# Designing a minibinder against a Moraxella prohead protease

The target is an HK97-family phage prohead protease from Moraxella, possibly a single domain of it. Proteases of this family process capsid proteins as the phage head matures.

Target sequence: MHYLLTETTPAMIAPADQTDKAVKRTFNGIANSGKPFVYHGVRAIADLSDITFADKVPTLLLHDRDKRVGFGVLSVADNQLIIKGELLDNEHGQALARESDDGFPFQMSAHIIADCEEKLSHGQTAVVNGQTLTGEITILRKCRVSEVSFTPTGVDNQTMAMILSQTHNQKENAMSNPNPPQKKRNC

The site comprised strand residues Leu61, Phe106 and Pro152, nearby loops carrying Leu62, Phe104 and Thr153 to Val155, and helical stretches around Glu99 and Ile163. The starting binder, 64 residues long, met it mainly with β-strands.

Starting sequence: MIIKLDYGYVEKDGKKLWFYYIFIDDGDDEENEVLESKYYLNGEPHPIPARNKRDLKEKLLRLR

Computed backbone of the complex, before any changes:
Amino acid sequence: MHYLLTETTPAMIAPADQTDKAVKRTFNGIANSGKPFVYHGVRAIADLSDITFADKVPTLLLHDRDKRVGFGVLSVADNQLIIKGELLDNEHGQALARESDDGFPFQMSAHIIADCEEKLSHGQTAVVNGQTLTGEITILRKCRVSEVSFTPTGVDNQTMAMILSQTHNQKENAMSNPNPPQKKRNC
Amino acid sequence: MIIKLDYGYVEKDGKKLWFYYIFIDDGDDEENEVLESKYYLNGEPHPIPARNKRDLKEKLLRLR
């Protein structure tokens, strides 16, 4: 169960340091706010209390595995999934940095893989990420993060999910996902 | 059919006018069919119908 563009939040790309001869460009942001979002017409929330990720995760442009722009370190703080990282010294990372310097308002979005989904029915309640939820909402449990992307502002989760679904239907299943989709499981 | 999203800008009156577009990737960047396109005004995206990226850029340059 894969959730792309679970939410978009503003990216912070640090300005170039005028005093350094070989400056790495860094960034930080919120990879997931821990709040409800809408994905394919369904309200969902990722349970950040049991989320896993590698020591470093790749950062991409538009969830395109061919457009690697950087990498970052994820952490959970204040009921949010936080990322801090650096941009690669390649054509994609340098272009991202220049466009940010020119004022383009990039956002960030995590690719989340949930091993199970818990549906909260209308009128039922639960506490997730320090919030009391009332259904209908799908709670994503046993989550993993495979990558965090930079995206244009104004693109919502529904639009990007449709684009990626069309691309997946015309290409090999393993190209855009390290873990193939699995059927839902009881949490 | 491969559907993609991309973004870019045109230079207008000494400033960058940013846009994004959803298109059918047929290998011809400027002539690929655009399904949906928007430009930024005061940080907000606004629709602007266009047939392809070339048409989109021409329309943006003609905005007042």

All structures and effects on binding were computed, not measured. Each round edited the binder and was compared with the best design so far, called the reference.

## The aromatic residues and the first strand

In round 1, Tyr40Lys was predicted to impair binding. Tyr40, on the binder's third strand, had packed against target Phe104 and Thr153 and hydrogen-bonded to the Thr153 backbone. The variant had no reliable pose, but a flexible, charged lysine probably replaced that ring and hydroxyl poorly. The starting design remained the reference.

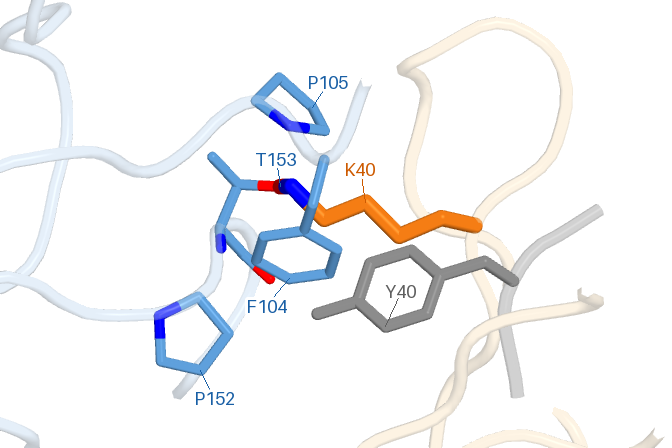
Tyr40Lys beside target Phe104 and Thr153, with the old side chain gray, the new one orange and target residues blue. Only one of the repeated predictions is pictured each time, with dashes for its possible hydrogen bonds; only those that persist from model to model count as bonds in the text.

Round 2 combined Ile2Val/Leu5Ala/Tyr40Arg, and the modelled interface deteriorated sharply. Binder Ile2 had rested on target Gln170, while Leu5, on the first strand, had lain against target Leu62, Pro152, Val155 and Ile163. Shortening both and removing the ring at position 40 plausibly cost nonpolar packing, though no trustworthy pose emerged and the effects could not be separated.

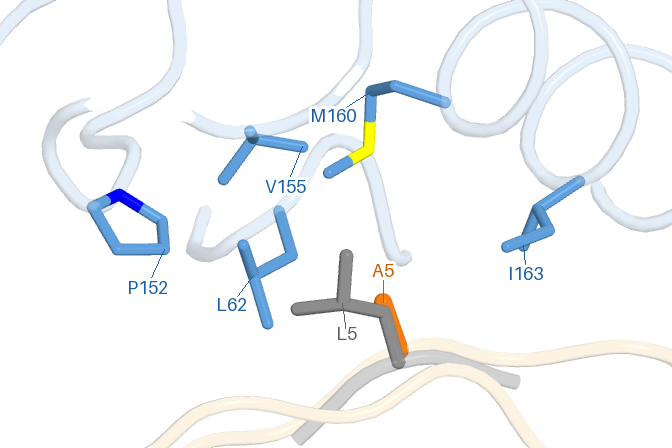
Leu5Ala near target Leu62, Pro152, Val155 and Ile163.

Ile2Tyr/Asp6Ile/Tyr7Leu, in round 3, gave a much poorer predicted binder. Asp6 had no stable target contact, but its first-strand neighbor Tyr7 had packed against target Leu61, Glu99, Phe104, Phe106 and Pro152 and hydrogen-bonded to Glu99. Losing that tyrosine was a plausible cause, but the edits came together and the variant could not be placed with confidence.

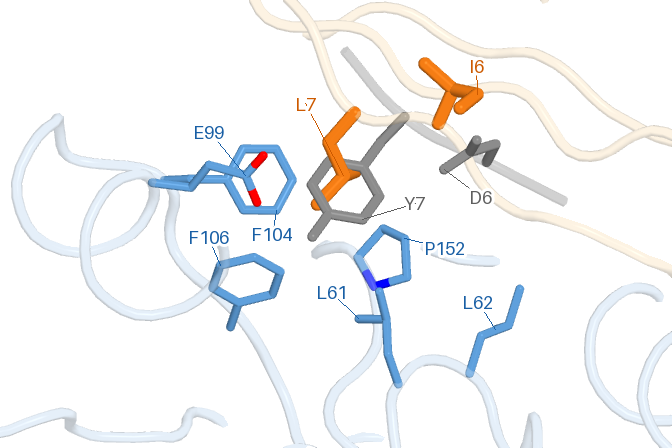
Tyr7Leu and Asp6Ile, with target Leu61, Glu99, Phe104 and Phe106.

Round 4 tested Trp18Met, and computed binding went down steeply. From the second strand, the binder's tryptophan had covered target Glu99 and Phe104. The new pose was uncertain, but a narrow methionine presumably could not supply the broad, rigid face of an indole ring. The reference was still unchanged.

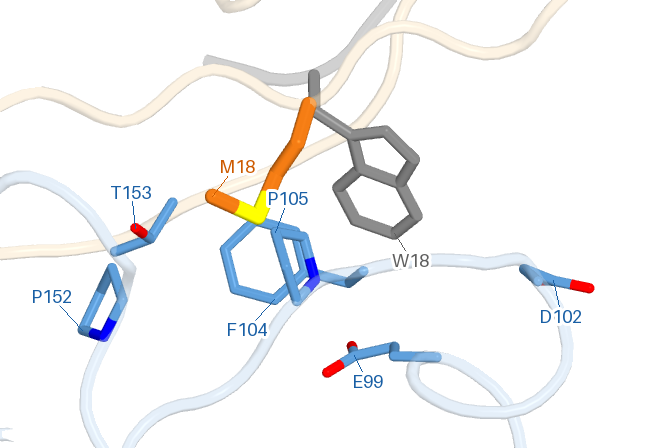
Trp18Met near target Glu99 and Phe104, with the variant laid onto the earlier design's pose.

## Position 5 and the surface around target Val155

Leu5Glu, in round 5, was expected to reduce affinity. The leucine had faced hydrocarbon side chains, including target Leu62 and Val155. A carboxylate there would have to shed water without a compensating partner, a likely penalty, although no dependable pose was available to show it.

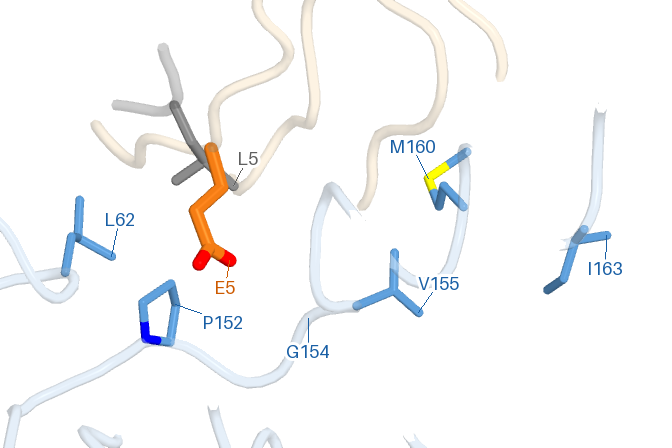
Leu5Glu beside target Leu62, Pro152 and Val155.

With Leu5Tyr in round 6, the modelled interface deteriorated greatly. Tyrosine offers ample nonpolar surface for the same patch, but its long, flat ring may not have suited the space leucine had occupied. The binder's placement was again unresolved.

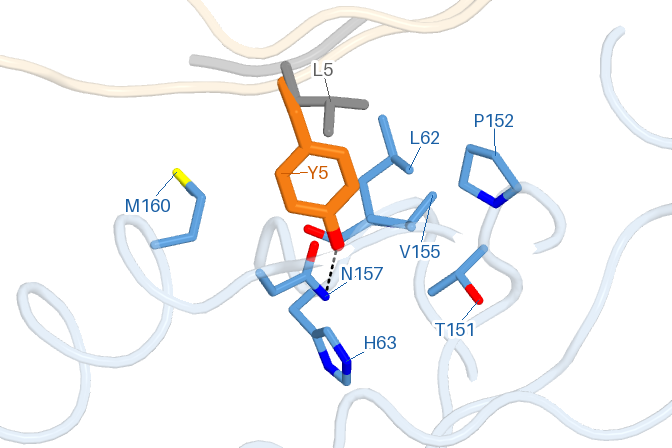
Leu5Tyr with target Leu62, Pro152, Val155 and Met160.

Round 7 introduced Leu5Gln, a poorer predicted binder that also lacked a credible pose. Glutamine is neutral but polar, so charge alone seemed insufficient to explain the glutamate result. The patch appeared to favor both leucine's nonpolar character and its size, and none of these replacements was kept.

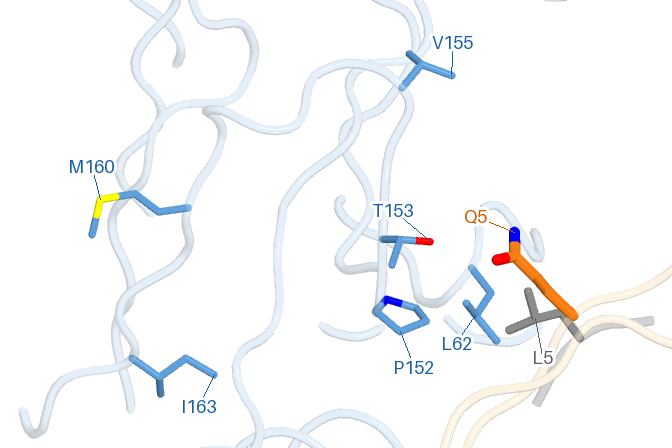
Leu5Gln near target Leu62, Val155 and Ile163.

## The loops and the strands they flank

In round 8, Glu31Tyr was predicted to improve binding greatly. Neither side chain at this loop position made steady contact with the target. Elsewhere, binder Ile3 gained packing against target Met162, Trp18 against target Asp102, and Tyr20 against target Pro152. The edit may have altered how the binder folded or settled, but the contacts did not reveal how. This variant became the reference.

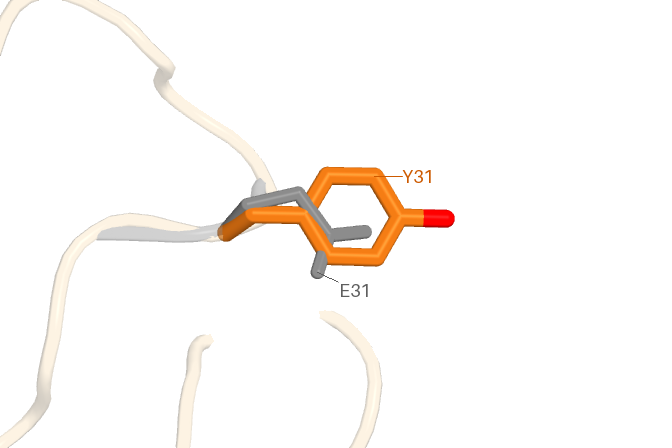
Glu31Tyr, with the old binder laid onto the new pose and no target residue close enough to draw.

Leu5Ile followed in round 9, and computed binding went down markedly. Isoleucine still met target Leu62, Pro152 and Val155, but no longer Ile163. Binder Lys38 also lost a hydrogen bond to the target Gly154 backbone, and Tyr40 lost its packing on target Phe104. Isoleucine matches leucine in size but branches nearer the backbone, so shape apparently mattered too. Leucine stayed.

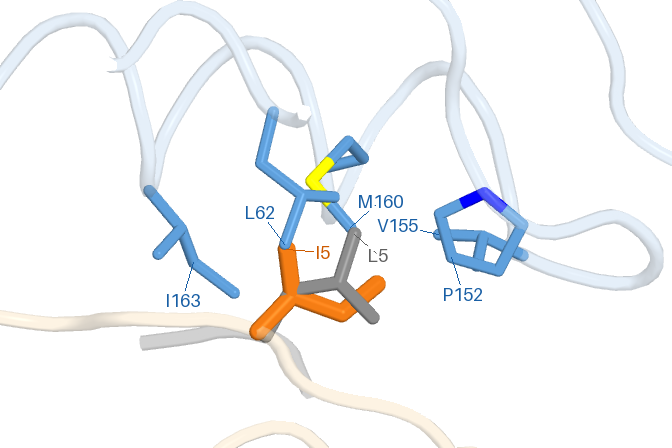
Leu5Ile among target Leu62, Pro152, Val155 and Ile163.

Round 10, Ile2Trp/Leu5Pro/Lys38Tyr, was expected to reduce affinity substantially. Binder Trp2 reached target Thr167 as well as Gln170, but Pro5 kept only target Leu62 and Ile163. On the third strand, Tyr38 made no lasting contact in place of lysine's hydrogen bond. Binder Tyr20 also lost its packing and hydrogen bond with target Gly154, and Trp18 its packing on target Asp102. Proline, lacking a backbone NH, could have disturbed the sheet, though its share was not isolated and the set was discarded.

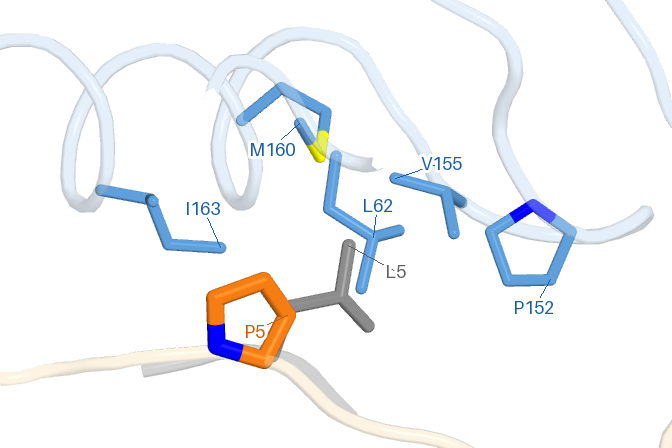
Leu5Pro beside target Leu62, Pro152, Val155 and Ile163.

Met1Tyr/Leu5Tyr/Asp6Asn, in round 11, produced a far poorer predicted binder with no convincing pose. Binder Met1 had only grazed target Gln166, and Asp6 had no regular partner. The result echoed Leu5Tyr alone on the earlier reference, suggesting that the accompanying edits could not rescue a ring at position 5.

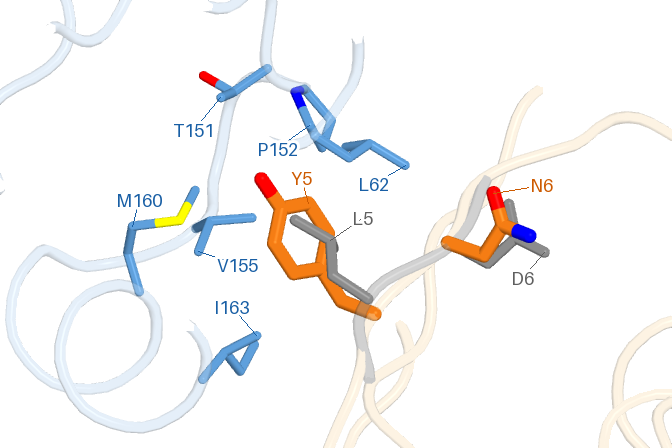
Leu5Tyr and Asp6Asn, with target Leu62, Pro152 and Val155.

Round 12 made Tyr7Leu alone, and the modelled interface deteriorated severely. Leucine retained target Phe104, Phe106 and Pro152 but lost Leu61, Leu62 and Glu99, including the hydrogen bond. A new backbone hydrogen bond from binder Ile3 to target Gln166 did not compensate. Tyrosine, which was retained, probably suited this spot because its ring filled the nonpolar space while its hydroxyl reached the carboxylate.

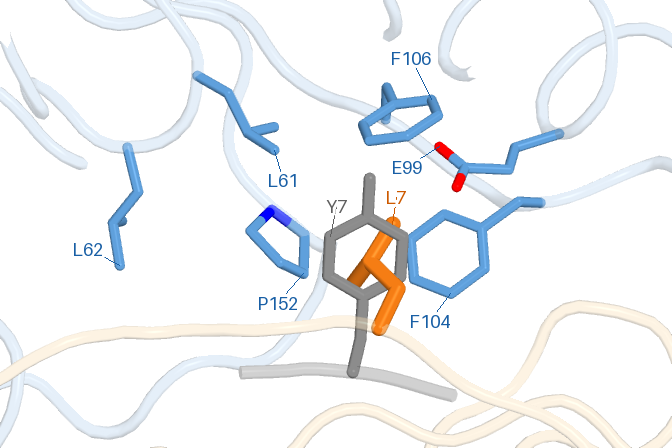
Tyr7Leu among target Leu61, Leu62, Glu99, Phe104 and Phe106.

In round 13, Met1Arg/Ile3Val/Glu44Lys was predicted to improve binding. Binder Arg1, like methionine, merely brushed target Gln166. The shorter Val3 kept Gln166 but gave up target Met162, and fourth-strand position 44 had no steady contact before or after. The binder's charge became more positive, yet these contacts did not explain the gain, and no single edit could be credited. All three joined Glu31Tyr in the new reference.

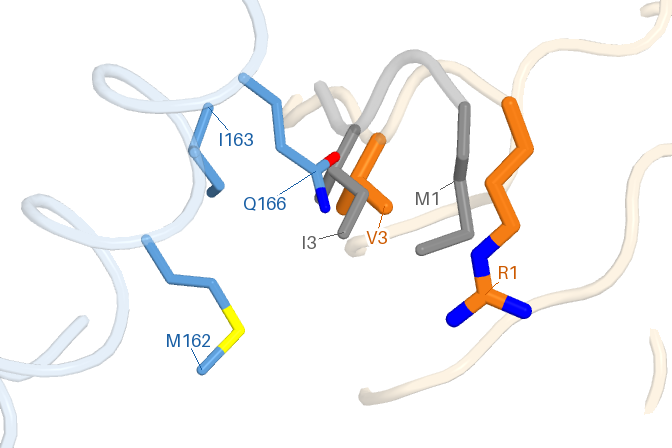
Ile3Val and Met1Arg near target Met162, Ile163 and Gln166.

## The third strand and the surface around target Pro105

Tyr40Phe, in round 14, was expected to reduce affinity strongly. The ring still packed on target Phe104 and Pro105, but both the packing and the backbone hydrogen bond with target Thr153 disappeared. Binder Trp18 also lost a hydrogen bond to the target Asp102 backbone. Since only a hydroxyl had been removed, that group probably helped hold the binder in position. Together with Tyr40Lys, this suggested a need for both ring and hydroxyl.

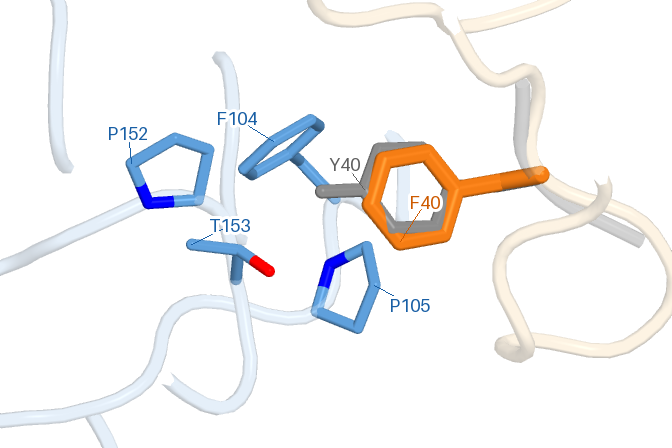
Tyr40Phe beside target Phe104, Pro105 and Thr153.

Round 15 tried Gly43Val, and computed binding went down sharply. The binder's loop glycine had lightly touched target Pro105 and Thr153. Valine packed on Pro105, but binder Trp18 lost its packing and hydrogen bond with target Asp102, and Ile2 left target Gln170. The added bulk may have displaced the binder or strained a turn suited to glycine. The reference stood.

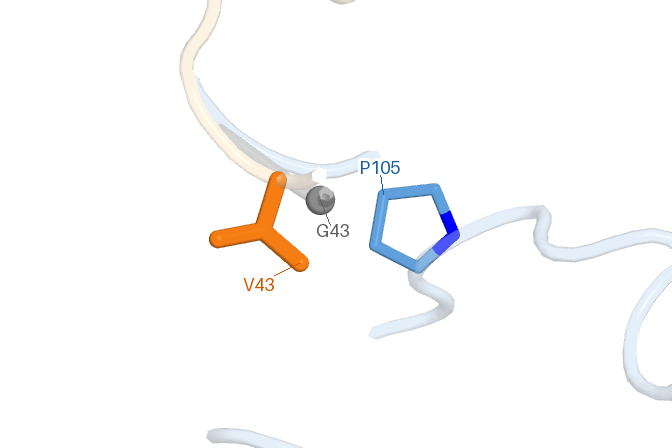
Gly43Val next to target Pro105.

Val3Ile/Leu5Ile/Tyr40Phe, in round 16, was predicted to impair binding heavily. In the reference, binder Val3 had met target Gln166, Leu5 had reached target Met160 in place of Ile163, and Tyr40 had bonded to target Thr153. The variant's pose was too uncertain to follow these contacts, but Leu5Ile and Tyr40Phe had each been unfavorable alone. The set was not kept.

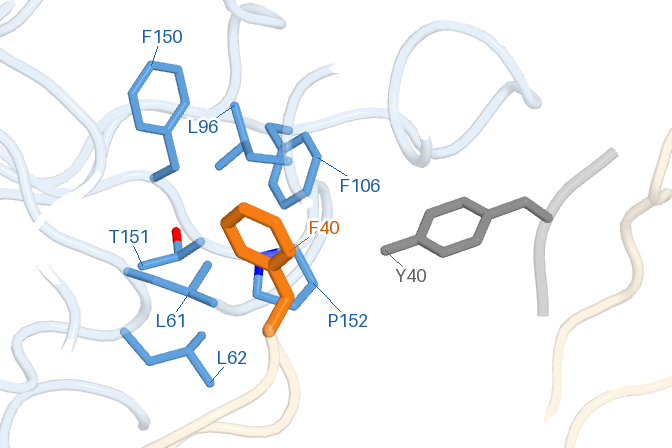
Tyr40Phe with target Leu61, Phe106 and Pro152, the variant laid onto the earlier design's pose.

## The complete interface

The best design was that of round 13, carrying Met1Arg/Ile3Val/Glu31Tyr/Glu44Lys. It was a far better predicted binder than the starting design, with a confidently modelled interface.

Final sequence: RIVKLDYGYVEKDGKKLWFYYIFIDDGDDEYNEVLESKYYLNGKPHPIPARNKRDLKEKLLRLR

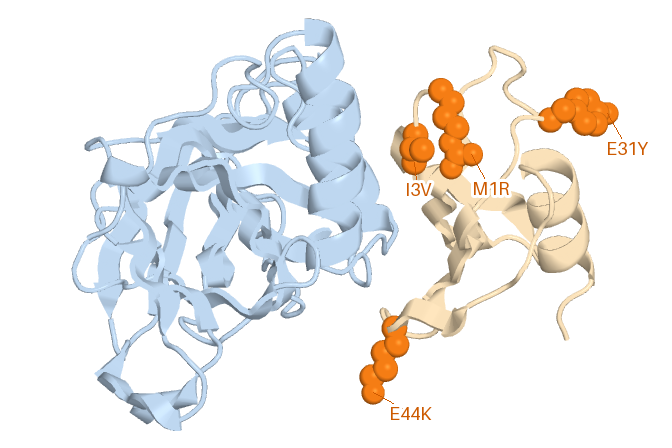
The final complex, with the target pale blue, the binder pale orange and side chains that differ from the start as orange spheres.

The predictions favored an interface carried by binder positions 5, 7, 18 and 40. Position 5 called for leucine against target Leu62, Pro152, Val155 and Met160. Position 7 favored a tyrosine spanning target Phe104, Phe106 and Glu99, position 18 a broad tryptophan over target Asp102 and Phe104, and position 40 a tyrosine bonding to the target Thr153 backbone. Binder Tyr20 and Lys38 added hydrogen bonds to the target Gly154 backbone, and Lys16 a salt bridge to target Asp102, though none was edited alone.

The predictions argued against polar, aromatic or β-branched residues at position 5, against replacing the aromatic side chains at 7, 18 and 40, even with phenylalanine at 40, and against valine's bulk at 43. The predicted gains came from edits at the margin of the interface or away from it, with those central residues left intact.